# A three-helix minibinder against a bacterial amidohydrolase

The starting design was a 71-residue minibinder that laid three helices against a bacterial amidohydrolase. All structures and changes in binding described here came from computation, not experiment.

Target sequence: MIIDAHMHIWKRIKGRVRNEQPVLALGSGKIRIGDEEMLGMPASFVDCSALAEYVLAEFDAAGVSAGVVVQEYLDGPQNDYLLDIASQHPERFFMHALPNFFDPDMVQDEAGDLFNRGFRGLKVCGGHLLGKVSLDDRRFFPVWERMESEELILSVDFSEGETQVPEFENVMKAFPNLKVAIGHFGMPNRGGWPGQLELCRYKNVYIECGGIIWLYRSEGYPFKGGLDALRSAGQKIGFHKIMWGSDWPRTMVDFTYRQSLDFIFKDDSIGPEDKAAVLGSNAANLYGFKMSEPVKRVPLITEG

Starting binder: MSFDRERLDKQLDYLVHLVRRAAEFFVRNAREAKSAEEFEEALRRFRRSVESLADEVASGDLFATFLAHLR

Here is the predicted structure of the unmutated complex.
């Protein structure tokens, strides 16, 4: 059973960088942030929508059973769309809500409403908050308390380095049973990675490798540096703490969905039990997906 | 009417883009190689990238999202 522990879907780009600079959709996968134009997704995304039916087609081709959907302020909140997709595909997705943490006085009410609407997870875009709002702001503690008591799952990413690790450590000290997935593998090719890994010493803190192929993109497929980081982390914190994620569709600018999986799936340097844990069973246990028969992959010529 | 020509054309452009990027990563890695072993590794990565892309074309995987628009 293969589970993508970090991916996105969105109806329409309507976000901002750090609550300030708009992210504008230009069509054909292009976005603009300030004076910079870039591909933010494949050019074949003509209207810049990353729809659930697109990623389900990728899942079915690659043999992926389910996806864990996060959200990002770059795209803007997609809460209504995610709930609609959850109702259509209740066994294929786990959805994280995105409330506005830039408004600390209102976030408890907004998060509460989103949980009451059916979200069992919540995303914090920590990097956007750096220097603006601390992760351990006491106005957030009612949110963390409810999540701990109801076993809701927090997805969090940090700025590079260790700057936000002390802030989040204060959260974990207050709420030691909070279930957490750290995003982007803690950015292993950048300074301060060990501090983010050390947070996994908490029993319910995990790390997922969504976007790791972007971090090592200059090497090209099969991303040897990403594999080396995965093995190093597994030896240090245990492979039972690690989950694969694609960060679809962002990482598909230069690589295919299949390549984002296959650099691990086809690698023989990780033992088969540890590989199965990283590719699926750790996420199934954390997010509550029912273990089932694997989805059959479309064969590649080289696999045949 | 079943073909979305614009989406097909963009997916074909995406294929060209992926092949170009694979070549660009190879050229960078080859230029930075400091030994025969590092150059051979760059060649192996390029071969793997091109083989992966060719396989995804032949299987239809590369067009999975385009085909989803037809349903």
């Amino acid at each position: 059973m293969i589970i993508d522990a970090h991916m996105h879907i969105w109806k329409r780009i309507k976000g901002r960088v750090r609550n300030e600079q708009p992210v504008l959709a230009l069509g054909s996968g292009k976005i603009r942030i300030g004076d910079e134009e870039m591909l933010g997704m494949p050019a074949s995304f003509v209207d810049c929508s990353a729809l659930a039916e697109y990623v389900l087609a990728e899942f079915d081709a690659a043999g992926v059973s389910a996806g864990v959907v996060v959200q990002e302020y770059l795209d803007g909140p997609q809460n209504d769309y995610l709930l609609d997709i959850a109702s259509q595909h209740p066994e294929r997705f786990f959805m994280h809500a995105l409330p506005n943490f830039f408004d600390p006085d209102m976030v408890q009410d907004e998060a509460g409403d989103l949980f009451n609407r059916g979200f069992r997870g919540l995303k914090v875009c920590g990097g956007h908050l750096l220097g603006k709002v601390s992760l351990d702001d006491r106005r957030f503690f009612p949110v963390w308390e409810r999540m701990e008591s109801e076993e809701l799952i927090l997805s969090v990413d940090f700025s590079e380095g260790e700057t936000q690790v002390p802030e989040f450590e204060n959260v974990m000290k207050a709420f030691p049973n909070l279930k957490v997935a750290i995003g982007h593998f803690g950015m292993p090719n950048r300074g301060g990675w060990p501090g983010q890994l050390e947070l996994c010493r908490y029993k319910n803190v995990y790390i997922e490798c969504g976007g790791i192929i972007w971090l090592y993109r200059s090497e090209g497929y099969p991303f040897k540096g990403g594999l080396d980081a995965l093995r190093s982390a597994g030896q240090k914190i245990g492979f039972h703490k690690i989950m694969w994620g694609s960060d679809w569709p962002r990482t598909m600018v230069d690589f295919t969905y299949r390549q984002s999986l296959d650099f691990i799936f086809k690698d023989d340097s990780i033992g088969p039990e540890d590989k199965a844990a990283v590719l699926g069973s750790n996420a199934a246990n954390l997010y509550g997906f029912k273990m089932s028969e694997p989805v059959k992959r479309v064969p590649l010529i080289t696999e045949g | 009417m079943s073909f979305d020509r614009e989406r097909l054309d963009k997916q074909l452009d995406y294929l060209v883009h992926l092949v170009r990027r694979a070549a660009e990563f190879f050229v960078r890695n080859a230029r930075e190689a400091k030994s025969a072993e590092e150059f051979e590794e760059a060649l192996r990565r390029f071969r793997r990238s091109v083989e992966s892309l060719a396989d995804e074309v032949a299987s239809g995987d590369l067009f999975a999202t385009f085909l989803a628009h037809l349903r």

Binder helix 1 ran from the target loop around S44 past target D254, which met binder H17 and R21. Helix 2 lay against target Y221, P222, T256 and L300 to T302. In the following loop, binder D61 formed a salt bridge with target R258, and helix 3 reached target Y54 and A57.

Each step mutated the parent sequence, meaning the best binder up to that point.

## Helix 2 and its flanking contacts

The first step combined R48M, D55S, E56M and H69F, and the modelled interaction became much weaker. Binder S55 lost the hydrogen bond to target T302, and M56 the one to target T256. Binder H17 also lost a hydrogen bond to target D254. New contact between binder F69 and target E53 and Y54 apparently could not compensate.

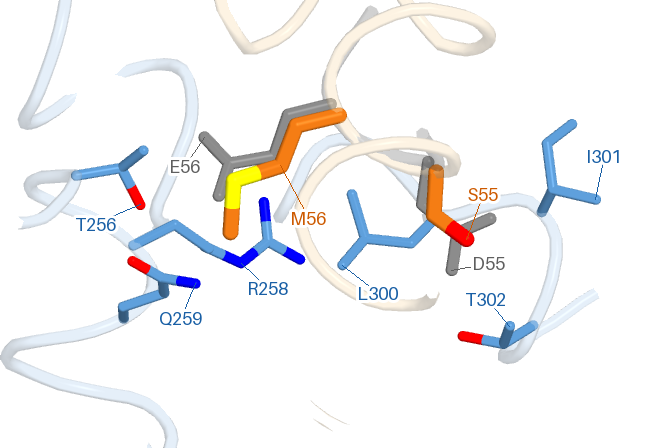
E56M and D55S near target T256, R258 and T302, with old side chains gray, new ones orange and target residues blue. In every panel, a dashed line is a polar contact in that particular model; the description keeps to bonds found in a majority of the models.

R21N, N29Q, R48W and S52H together were inferior by the score. Binder H52 reached more of the target, including D262, while W48 kept the same partners as arginine. However, N21 replaced the salt bridge to target D254 with a hydrogen bond, one plausible cost among the four changes.

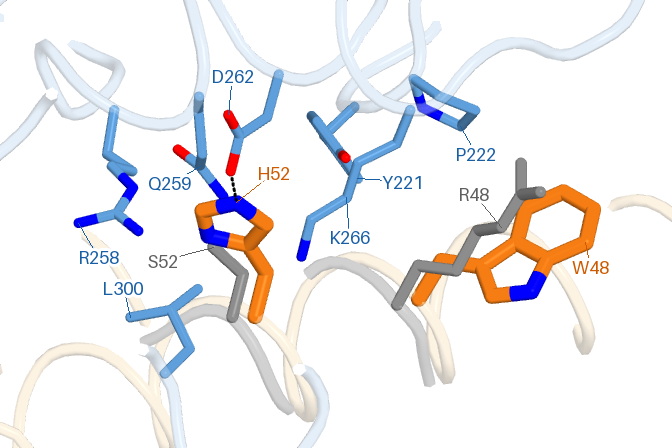
S52H and R48W with target Y221, P222, Q259 and D262.

With R48L and T65V, the modelled interface improved, and this variant became the parent sequence. Binder L48 still rested against target Y221 and P222, rings that suit a nonpolar neighbor. V65 exchanged threonine's hydroxyl for a methyl group, staying against target Y54 and adding contact with E58. Either mutation could have supplied the gain.

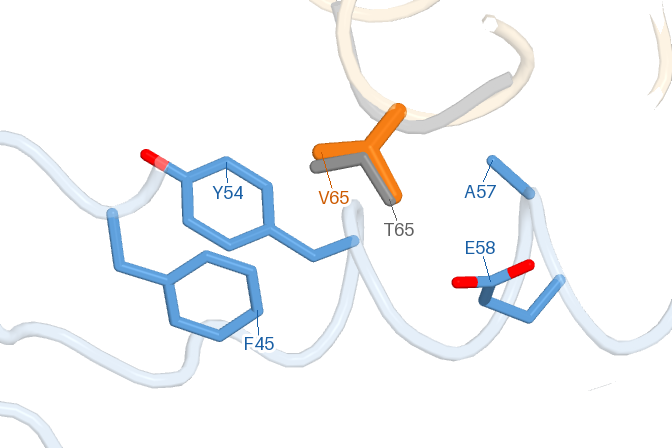
T65V beside target Y54, A57 and E58.

## The polar contacts around target D254, R258 and T302

R7T with R21N weakened the modelled interaction. Binder position 7 only grazed the target before and after. N21 again gave up the salt bridge to target D254, and binder H17 and F25 lost contacts with that same aspartate. The long, positive arginine therefore seemed to support a small network that a short, neutral amide could not.

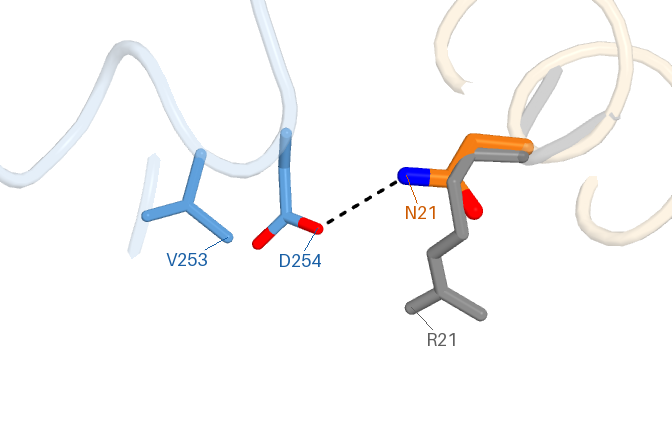
R21N beside target V253 and D254.

H17R and D61E left the score about level, so the parent sequence stayed. Binder R17 kept the hydrogen bond to the backbone of target V253, formed a salt bridge with D254 and reached L39. Binder E61 retained the bridge to target R258 and added contact with A61. These extra contacts brought no net predicted benefit.

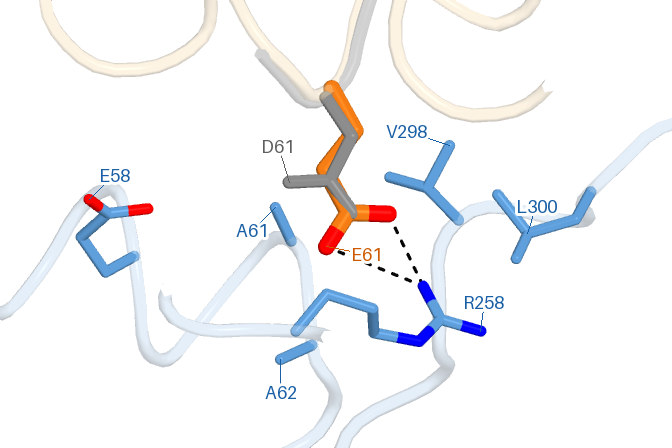
D61E among target E58, A61 and R258.

The modelled interface deteriorated with R45K and D55S. Binder K45 still touched target P222 but no longer E219. Binder S55 made no lasting contact, whereas aspartate had touched target L300 and hydrogen-bonded to T302. Both side chains had become shorter, and the lost reach probably mattered.

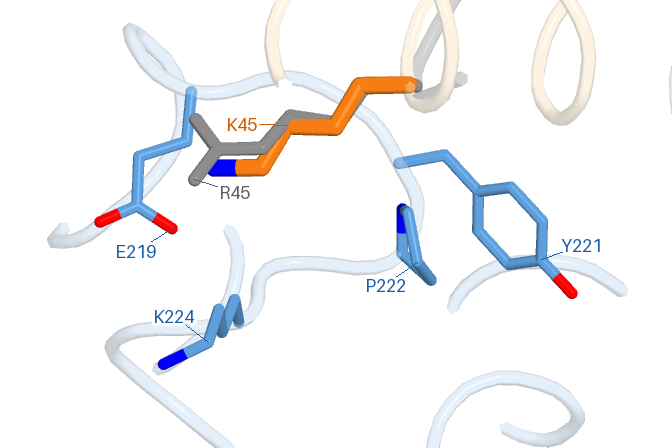
R45K near target E219, Y221 and P222.

K34R, V50I, D61E and F66Y produced a variant that was superior by the score, and all four were carried forward. Of these binder positions, only 61 consistently touched the target. Glutamate there kept the bridge to target R258, lay against A61 and avoided aspartate's close approach to the negative E58. Elsewhere, binder R7 gained a salt bridge with target D47. Because D61E had already appeared in a neutral step, it could not take sole credit, and the other mutations may have acted through the binder's fold.

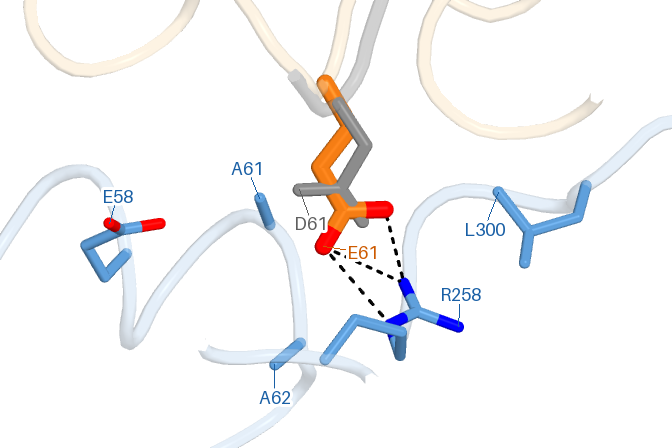
D61E with target A61, R258 and L300.

R28E and D55E made little difference to the modelled interaction and were not kept. Binder position 28 lost its contact with target S218. Binder E55 left target L300 and T302 for a salt bridge with K266, suggesting that a longer acid could trade one polar partner for another.

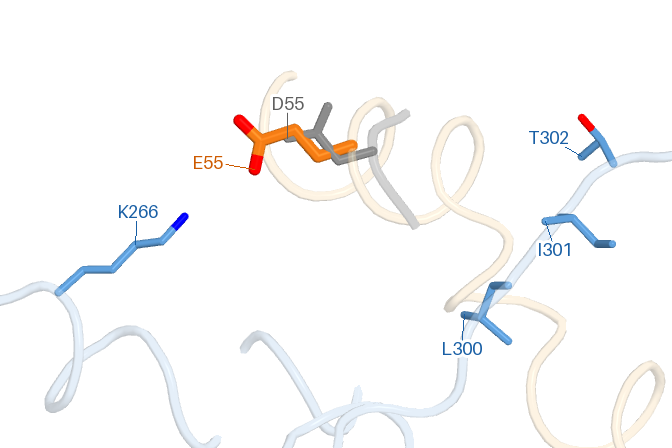
D55E near target K266, L300 and T302.

R21E with V65D was far inferior by the score. No reliable binding arrangement was predicted, so the explanation had to come from the parent's structure. There, binder E21 would face target D254, and binder D65 would sit by target Y54 and E58. Each mutation thus risked setting one negative charge against another.

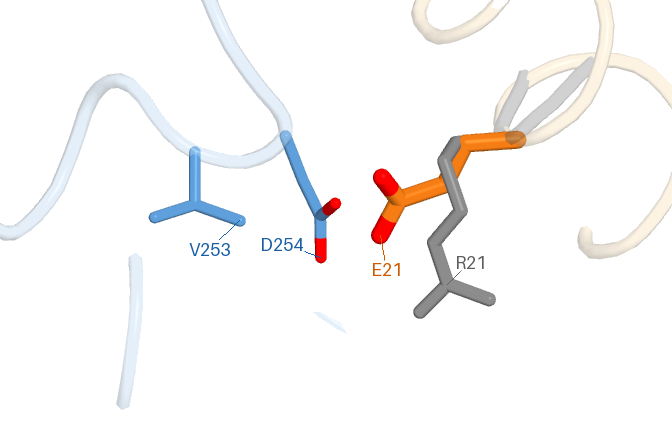
R21E, laid onto the parent's pose, beside target V253 and D254.

After L18R and E61D, the modelled interface deteriorated sharply, and the binder's position became uncertain. Binder L18 had nestled against target D254 and F255, where a long, charged side chain may not have fitted. Since earlier parents had accommodated aspartate at binder position 61, L18R was the likelier cause.

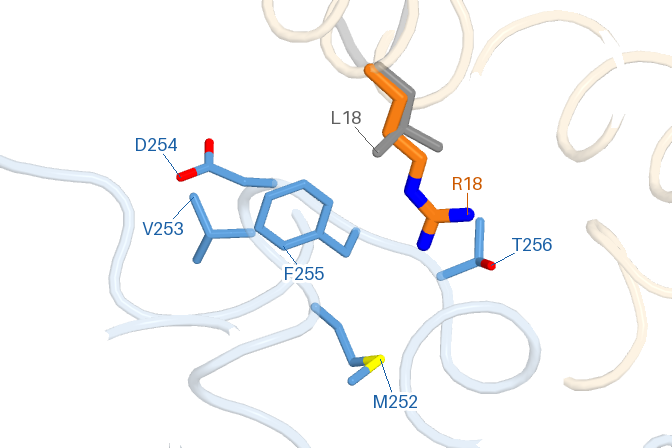
L18R near target D254, F255 and T256.

H17F, L53R, D55N and E61Q also made the modelled interaction far weaker, leaving no dependable placement of the binder. Phenylalanine could not reproduce binder H17's hydrogen bonds to target V253 and D254. L53R put a charge at a position that had scarcely reached the target and may have served the binder's core. The two amides removed negative charges near target T302 and R258. The individual costs could not be separated.

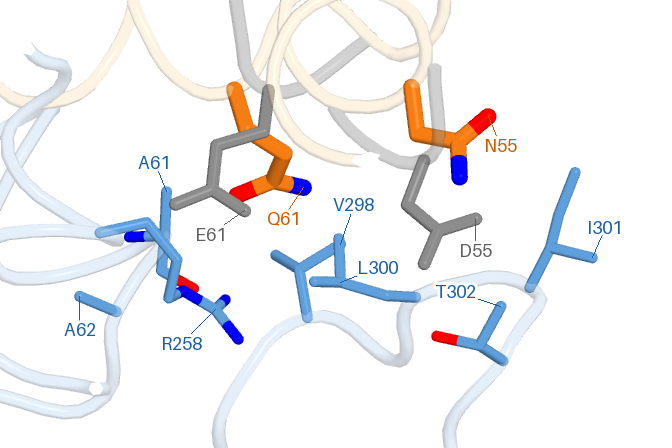
E61Q and D55N, laid onto the parent's pose, near target R258, L300 and T302.

## Helix 1 and the loop after helix 2

R7H, K10G, Y14R and E61S scored about the same as the parent sequence, which was retained. Binder R14 preserved tyrosine's contact with target P42 and its hydrogen bonds to the backbone of M252 and F255. Meanwhile, H7 and S61 lost their salt bridges to target D47 and R258, and G10 shed most of lysine's contacts. Those interactions appeared dispensable, at least in this combination.

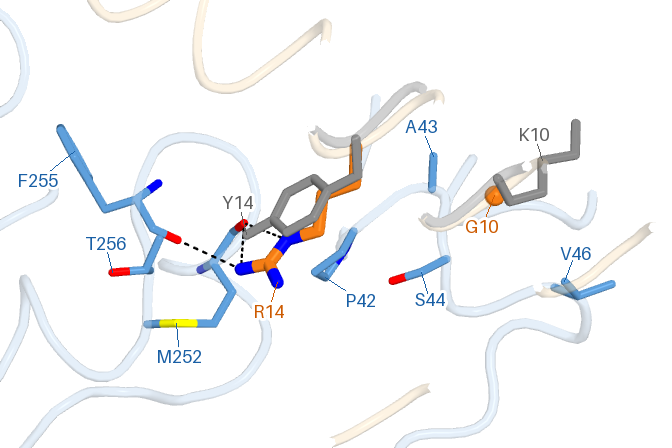
Y14R and K10G near target P42, S44, M252 and F255.

The combination of R21T, N29T, S49G and E61K was markedly inferior by the score. Binder T21 touched target D254 without a salt bridge, while T29 and G49 lost hydrogen bonds to the backbone of target E219 and Y221. Binder K61 brushed target V298 in place of pairing with R258, whose charge it now shared. Binder S52 also lost its hold on target Q259, so the damage was probably cumulative.

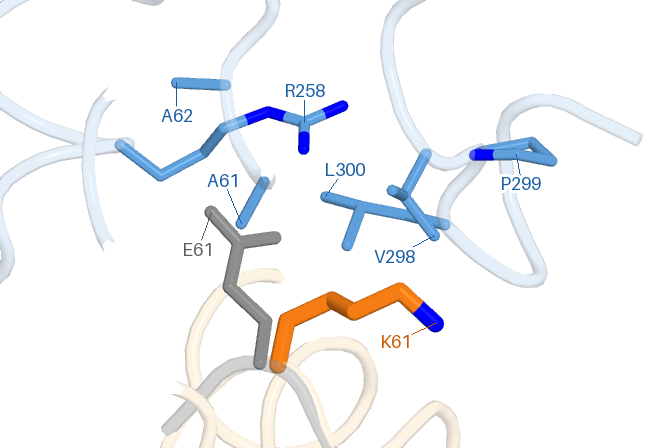
E61K near target R258 and V298.

R7H and L62I strengthened the modelled interaction, and both were kept. Binder H7 stayed against target V46 but lost the bridge to D47, and binder E6 regained contact with V46. Binder I62, like leucine, only skimmed target T256. The contacts did not clearly explain the gain.

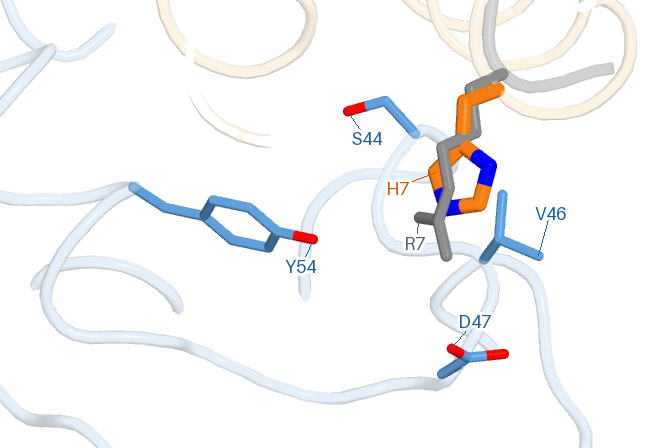
R7H beside target S44, V46 and D47.

## What the target favors

The best design carried R7H, K34R, R48L, V50I, D61E, L62I, T65V and F66Y. It was far superior to the start by the score, and its interface was predicted with confidence.

Final binder: MSFDREHLDKQLDYLVHLVRRAAEFFVRNAREARSAEEFEEALRRFRLSIESLADEVASGEIFAVYLAHLR

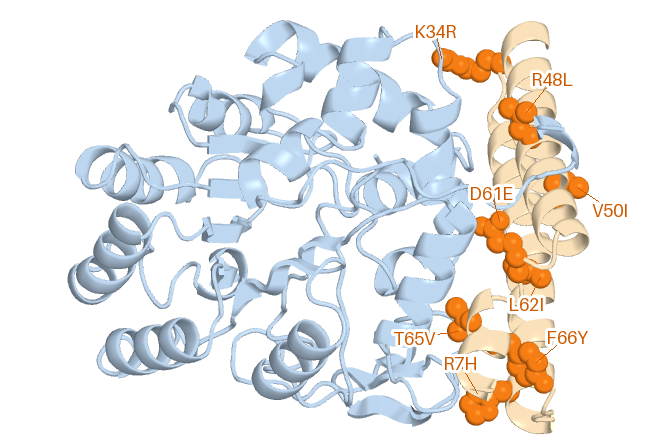
The final complex, with the target pale blue, the binder pale orange and side chains that differ from the start as orange spheres.

The predictions favored a binder built around target D254 and F255, with arginine at binder position 21, a hydrogen-bond donor at 17 and nonpolar side chains at 18 and 25. Every variant that replaced R21 fared worse, although each carried other mutations too.

The best design also kept hydrogen bonds from binder positions 14, 29 and 49 to the target backbone, and from E56 to target T256. Modest nonpolar side chains at binder positions 48 and 65 suited target Y221, P222 and Y54. An acid was preferred at binder position 55. Glutamate at 61 fitted target R258, though serine was tolerated in one combination.

The predictions argued against acids at binder positions 21 and 65, positive charges at 18, 53 and 61, and shortening polar side chains until they no longer reached their partners. These cautions all came from combined mutations, and a greater number of contacts did not by itself mean stronger predicted binding.